# Reshaping a minibinder against a RelE/ParE family toxin

The starting design is a 67-residue minibinder that rests two helices against a type II toxin-antitoxin system RelE/ParE family toxin from the Rhizobium/Agrobacterium group. Nothing here is measured in an assay: all structures and effects on binding are model predictions.

Target sequence: MGKTADLPAKSTGNPSSTICAAAFKPVGEYRLRPAAEQDLREIWAYGTQRWSHEQAERYLNLLFDKFEEIAAFPDSGEDVSWIKRDYRRRRVGVHMIFYRKLDLAIIDIIRVLHERMDVERQLD

Starting binder: MTFYELGKEVAKLSPEQREQFAEYARKLSPELYERLLRGEASPNGPSVAEIQFRSRLANALRRIKAQ

The predicted pose of the binder on its target:
Amino acid sequence: MGKTADLPAKSTGNPSSTICAAAFKPVGEYRLRPAAEQDLREIWAYGTQRWSHEQAERYLNLLFDKFEEIAAFPDSGEDVSWIKRDYRRRRVGVHMIFYRKLDLAIIDIIRVLHERMDVERQLD
Amino acid sequence: MTFYELGKEVAKLSPEQREQFAEYARKLSPELYERLLRGEASPNGPSVAEIQFRSRLANALRRIKAQ
Repeated sequence: MGKTADLPAKSTGNPSSTICAAAFKPVGEYRLRPAAEQDLREIWAYGTQRWSHEQAERYLNLLFDKFEEIAAFPDSGEDVSWIKRDYRRRRVGVHMIFYRKLDLAIIDIIRVLHERMDVERQLD
Repeated sequence: MTFYELGKEVAKLSPEQREQFAEYARKLSPELYERLLRGEASPNGPSVAEIQFRSRLANALRRIKAQ
């Protein structure tokens, strides 16, 4: 069921900019550290070797969808401050996503590690 | 949501929603968005960056359609 956004006026001209703002207002965003990007490339390479490209792509999409969910609900992950201050983690499949809040609206995705890896040696 | 399904859902948007979607897509990556619009397929499959881009667009589409 589709629903038009509520229409309080925006100060620019024609249609209510609040419709635009509500539809595209900044929700929490995420950014990937270079190490997390490399983790994803390795997961992709493994997945395409072991499964089809379609299955590997589906798994990466689960990870990316989780990043969006984390950005929307940053306090939902498990607090792992004993590993490093302000770090949190969330599981997807056999991987753990390590992240922290970088700013009021930005989540920093630090690593995406297989659950059996030695976490303390992998995190900085 | 597949790439094909994303295109079909974008076509159902109102003109205002489509403009908002396009502006978001260009801000994320003008290069990847132009490739998406041309329908170019890589013989080696998509890169991780391309998969991420499509995932972000699918999520933006869901938000537009939800309320």

Target residues are always labelled as such; the rest are the binder's. On binder helix 4, V48 nestles among target L40, R41, W44 and L60, while I51 lies against target W44, E57, L60 and F64. Q52 and R56 hydrogen-bond to target Y30, and R54 pairs with target E57. I64 joins Q20 and Y24, from helix 2, around target F24.

Each trial alters the template, meaning the best design so far.

## Trial 1

Problem: What do P46→I, R63→G and I64→E do together?

Solution: They are expected to hurt. In its loop, I46 leans on target W44 and E57 more than proline does, but G63 loses a faint contact with target V27, and the binder shifts. E64 puts a charge against target F24, a plausible cost, though the mutations cannot be separated.

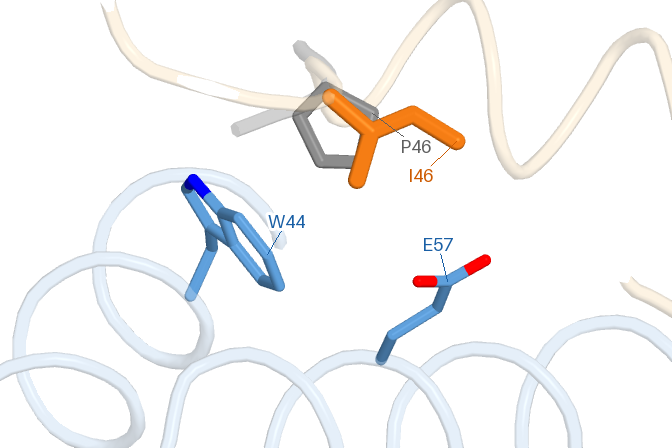
P46→I beside target W44 and E57, with the old side chain gray, the new one orange and the target's residues blue. Dashes in these pictures mark polar contacts in a single prediction; some don't hold up in repeat predictions, and the text doesn't count them.

## Trial 2

Problem: How does the binder fare with Q20→R, Q52→M and R62→N?

Solution: This set is expected to reduce affinity. R20 leaves target C20 and only grazes target F24, while N62 loses a marginal contact with target D65. M52 lies against target L32 and F64 but lacks glutamine's hydrogen bond to target Y30. Any of these losses may contribute.

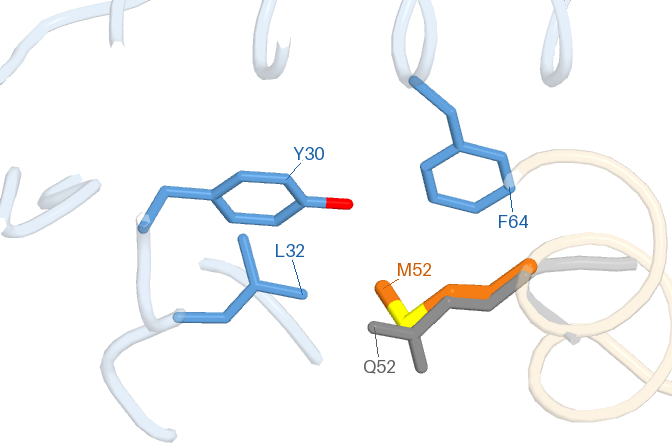
Q52→M among target Y30, L32 and F64.

## Trial 3

Problem: Does I64→L, a swap between isomers, matter?

Solution: Here it is expected to hurt. L64 lets go of target F24, the binder moves, and R56 loses its bond to the backbone of target Y30. This template's seating seems sensitive to where the side chain branches.

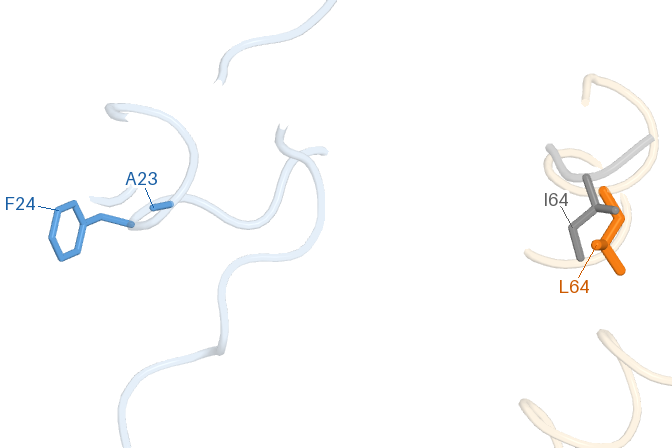
I64→L with target A23 and F24.

## Trial 4

Problem: What follows from V48→W?

Solution: The mutation is expected to reduce affinity sharply. Valine fits among target L40, R41, W44 and L60, whereas with tryptophan the binder cannot be placed reliably. The double ring is probably too large for that hollow.

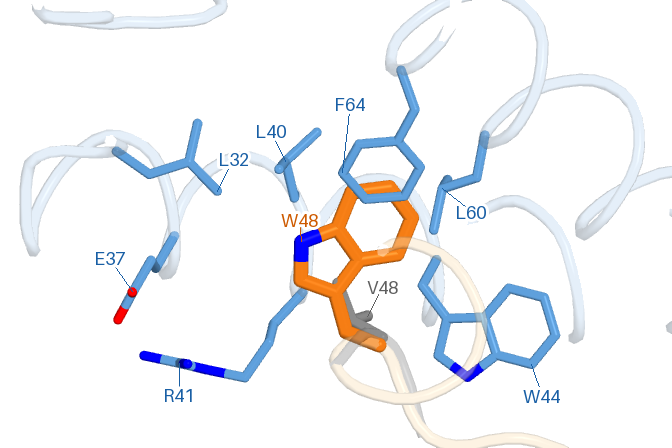
V48→W overlaid on the earlier pose, amid target L32, E37, L40, R41, W44, L60 and F64.

## Trial 5

Problem: What about reversing a charge on helix 2 with E16→K?

Solution: Predicted affinity stays about level, and the template stands. Although the binder shifts, neither side chain holds a lasting contact with the target, which may explain the indifference.

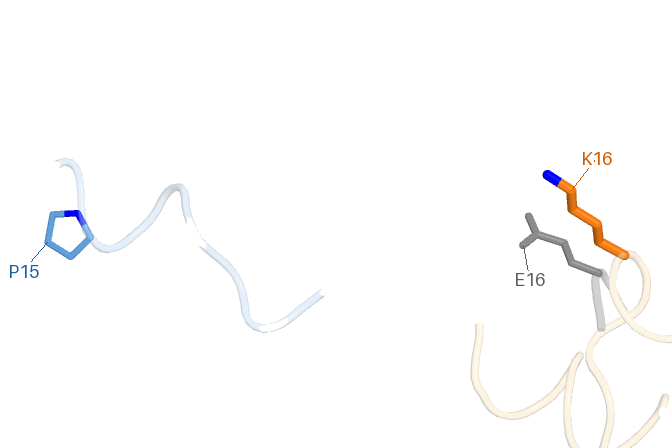
E16→K near target P15.

## Trial 6

Problem: Where do I51→F, R54→Y and I64→V lead?

Solution: Little net change is expected, so none is kept. F51 adds target N61 to its neighbours and V64 adds target A23, but Y54 forfeits the salt bridge to target E57. The shifted binder also gains contacts at its N-terminus and loses some at V48, so gains and losses may cancel.

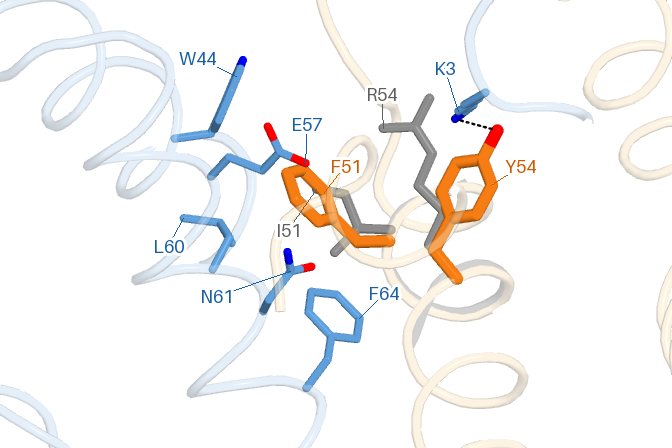
I51→F and R54→Y with target W44, E57, L60, N61 and F64.

## Trial 7

Problem: How does the target receive Q20→Y?

Solution: It is expected to hurt badly. Glutamine rests against target C20 and F24, but the tyrosine variant finds no convincing way to sit. An aromatic neighbour does not guarantee room for another ring, and crowding is a possible cause.

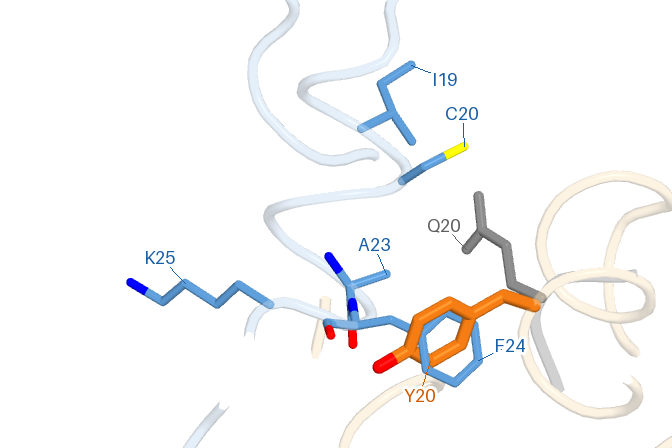
Q20→Y overlaid on the earlier pose, beside target I19, C20, A23, F24 and K25.

## Trial 8

Problem: What is the effect of R63→A?

Solution: Expect reduced affinity. Arginine merely brushes target V27, while alanine settles against target P26. However, the binder moves and R56 loses its bond to the backbone of target Y30, which may outweigh the new contacts.

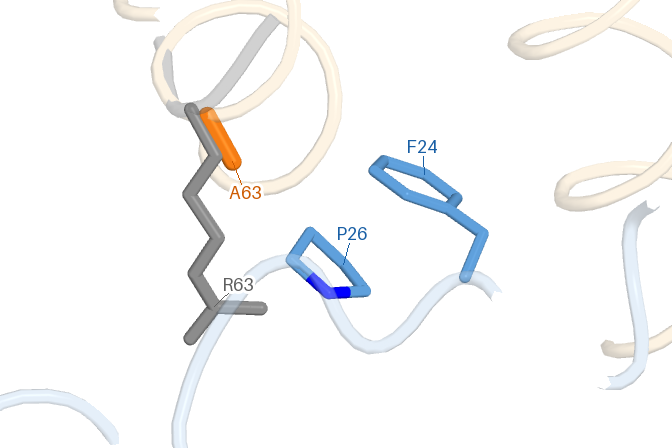
R63→A beside target F24 and P26.

## Trial 9

Problem: And K65→Y, near the end of helix 4?

Solution: It is expected to enhance affinity and enters the template. Neither residue steadily touches the target, so the benefit seems indirect. In the shifted pose, F21 meets target F24, R63 hydrogen-bonds to that residue's backbone, and E16 bonds to target S16.

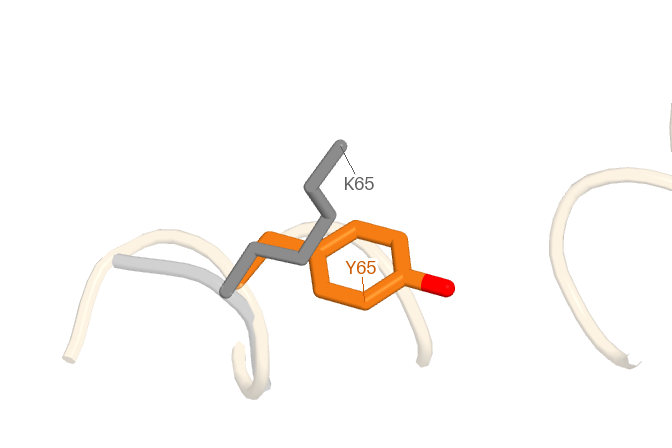
K65→Y, with no target residue near enough to draw.

## Trial 10

Problem: What does S55→H do in the middle of helix 4?

Solution: This mutation is expected to help, and it is carried forward. Serine touches only target F64, whereas histidine spans target N61, F64 and D65 and hydrogen-bonds to the last. A polar ring plausibly suits this border between hydrophobic and acidic surface.

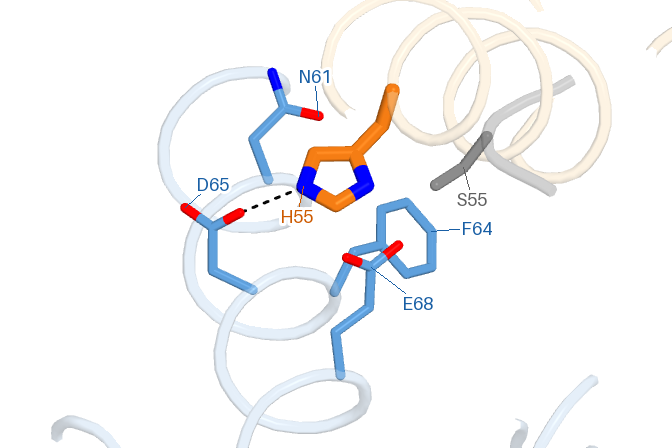
S55→H among target N61, F64, D65 and E68.

## Trial 11

Problem: What happens with Y65→A?

Solution: It is expected to reduce affinity greatly. Neither side chain engages the target, yet the binder moves, parting F21 from target F24, Y24 from target K25 and V48 from target L60. Direct contacts do not explain how position 65 exerts this influence.

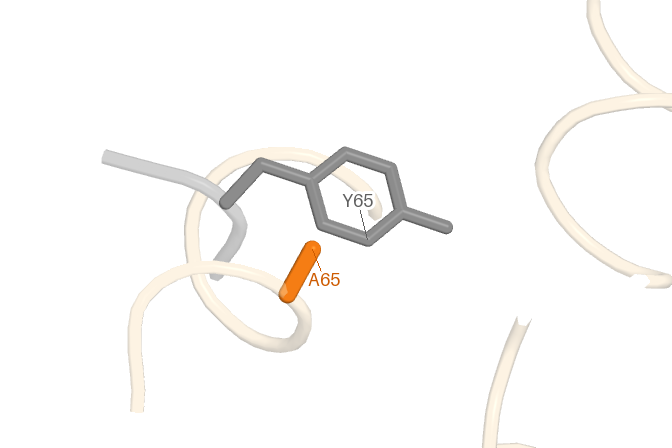
Y65→A, with no target residue within drawing range.

## Trial 12

Problem: How does I64→L behave in the current template?

Solution: It is expected to make little difference, and isoleucine stays. Leucine gives up target A23 but, unlike in trial 3, keeps target F24. The mutations adopted since then may make the interface more forgiving.

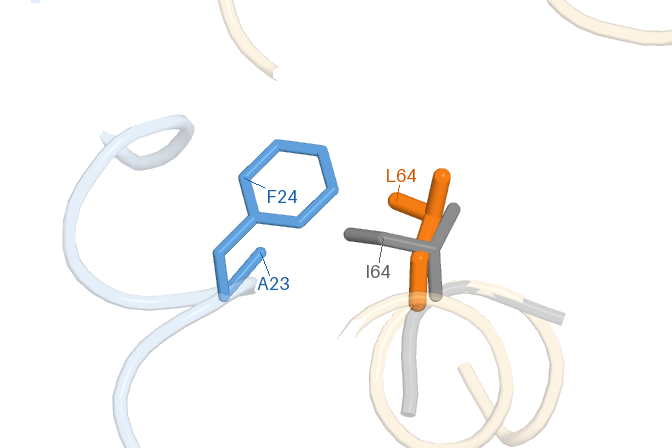
I64→L next to target A23 and F24.

## Trial 13

Problem: What comes of combining L36→F, Q52→P and H55→S?

Solution: Together they are expected to hurt severely, and no dependable pose emerges. In the template, L36 touches target T4, while Q52 and H55 bond to target Y30 and D65. Proline lacks a backbone amide hydrogen and may distort helix 4, though its share of the damage is unknown.

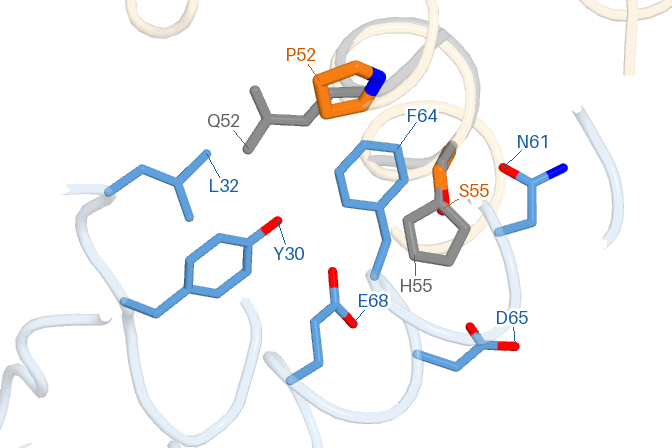
H55→S and Q52→P overlaid on the earlier pose, with target Y30, L32, N61, F64, D65 and E68.

## Trial 14

Problem: Does Q20→E change the picture?

Solution: Affinity is expected to remain much the same, so glutamine is retained. The similarly sized glutamate keeps target C20 and F24 and trades target A21 for target I19. R56 loosens its hold on target Y30 at no evident cost. Shape may matter more than charge at position 20.

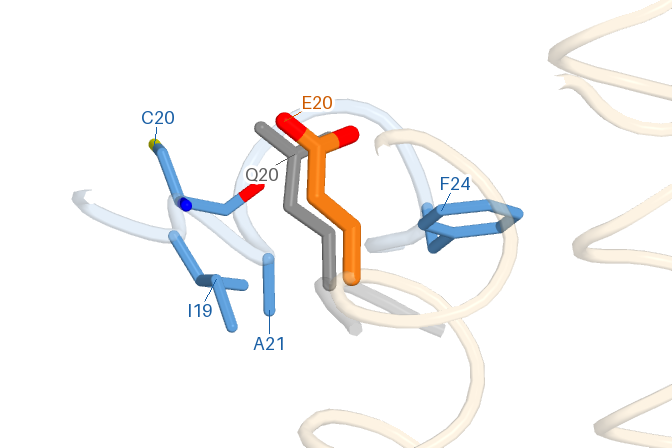
Q20→E among target I19, C20, A21 and F24.

## Trial 15

Problem: How do Q52→H, I64→L and Y65→A add up?

Solution: The expected effect is roughly neutral, leaving the template unchanged. H52 preserves the hydrogen bond to target Y30 and adds packing against it, L64 skims target F24, and A65 stays clear of the target. Since Y65→A alone is so costly, histidine may be compensating.

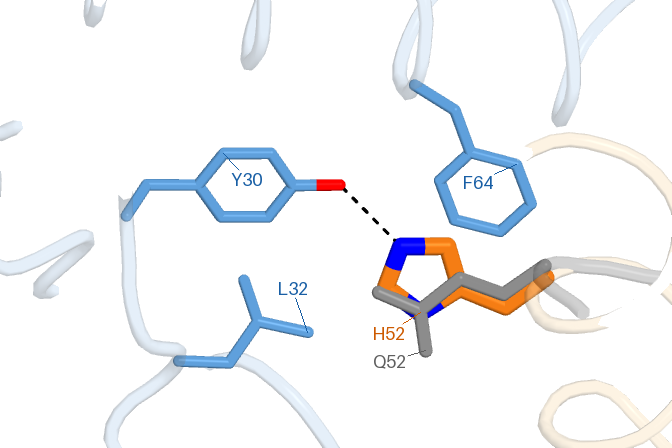
Q52→H with target Y30, L32 and F64.

## Trial 16

Problem: What would Q52→A do?

Solution: Alanine is expected to hurt a great deal. It still touches target F64, but its methyl group cannot hydrogen-bond to target Y30. The binder shifts and R56 loses its backbone bond there too, suggesting that a polar residue at 52 helps position the helix.

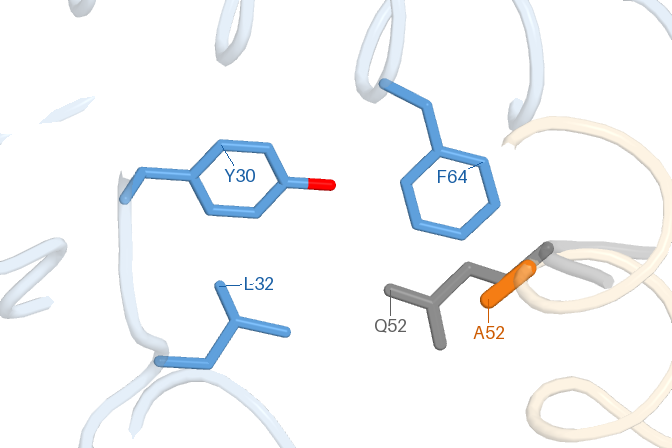
Q52→A facing target Y30, L32 and F64.

## Trial 17

Problem: What results from E19→N, K27→R and Q52→H?

Solution: The trio is expected to enhance affinity and joins the template. Residue 19 moves from target T12 to target P8. Where lysine hardly reaches target T18, R27 forms a salt bridge with target E29, despite the positive target K25 nearby. H52 keeps the bond to target Y30 and adds packing there. No single mutation can claim the gain.

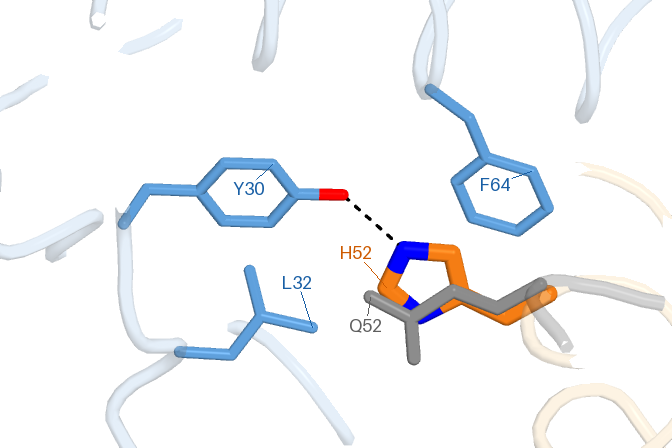
Q52→H alongside target Y30, L32 and F64.

## Trial 18

Problem: How does the design respond to Q17→E, F21→Y and E23→R on helix 2?

Solution: These mutations are expected to hurt and are dropped. Locally little changes: residue 17 grazes target F24, residue 21 rests on it, and residue 23 has no steady partner. But Y24 leaves target K25 and P26, and R27 loses target E29, perhaps outweighing new polar contacts on helix 4.

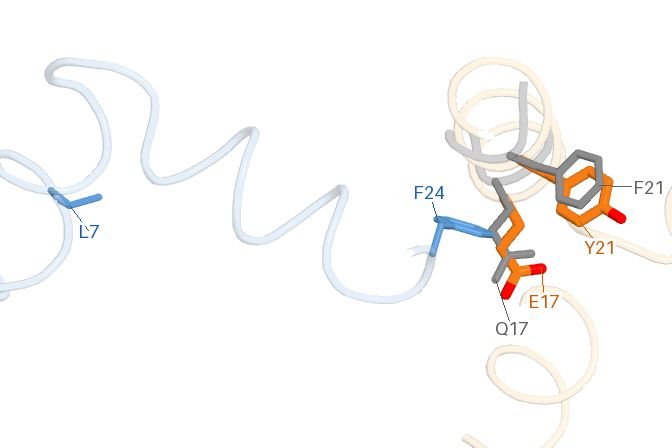
F21→Y and Q17→E with target L7 and F24.

## What this target wants

The best design comes from trial 17. It carries E19→N, K27→R, Q52→H, S55→H and K65→Y, and is predicted to bind far better than the start, with a confidently modelled interface.

Final binder: MTFYELGKEVAKLSPEQRNQFAEYARRLSPELYERLLRGEASPNGPSVAEIHFRHRLANALRRIYAQ

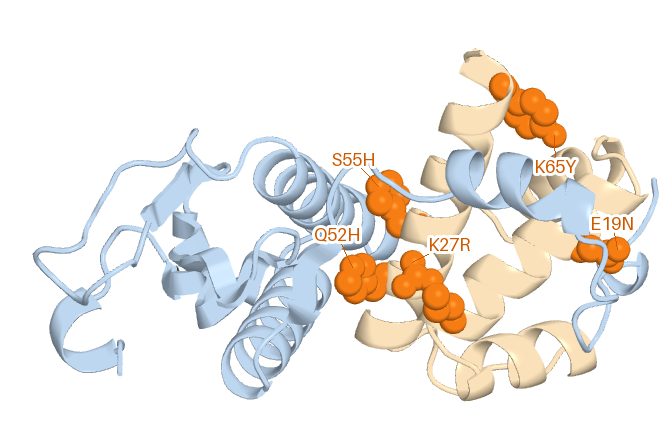
The final complex, with the target pale blue, the binder pale orange and side chains that differ from the start as orange spheres.

Along helix 4, the predictions favor a compact hydrophobic residue at 48 and a hydrophobic one at 51, facing target W44 and L60. They favor side chains that both pack and hydrogen-bond at 52 and 55, as histidine does with target Y30 and D65. Around target F24, they favor a glutamine-sized residue at 20, aromatics at 21 and 24, arginine at 63 and a branched aliphatic at 64. Arginine at 27 complements target E29, though it is never tested alone, and tyrosine is preferred at 65 despite having no steady target contact.

The predictions argue against bulky rings at 20 or 48, alanine or probably proline at 52, and trimming 63 or 65 to alanine as a lone change.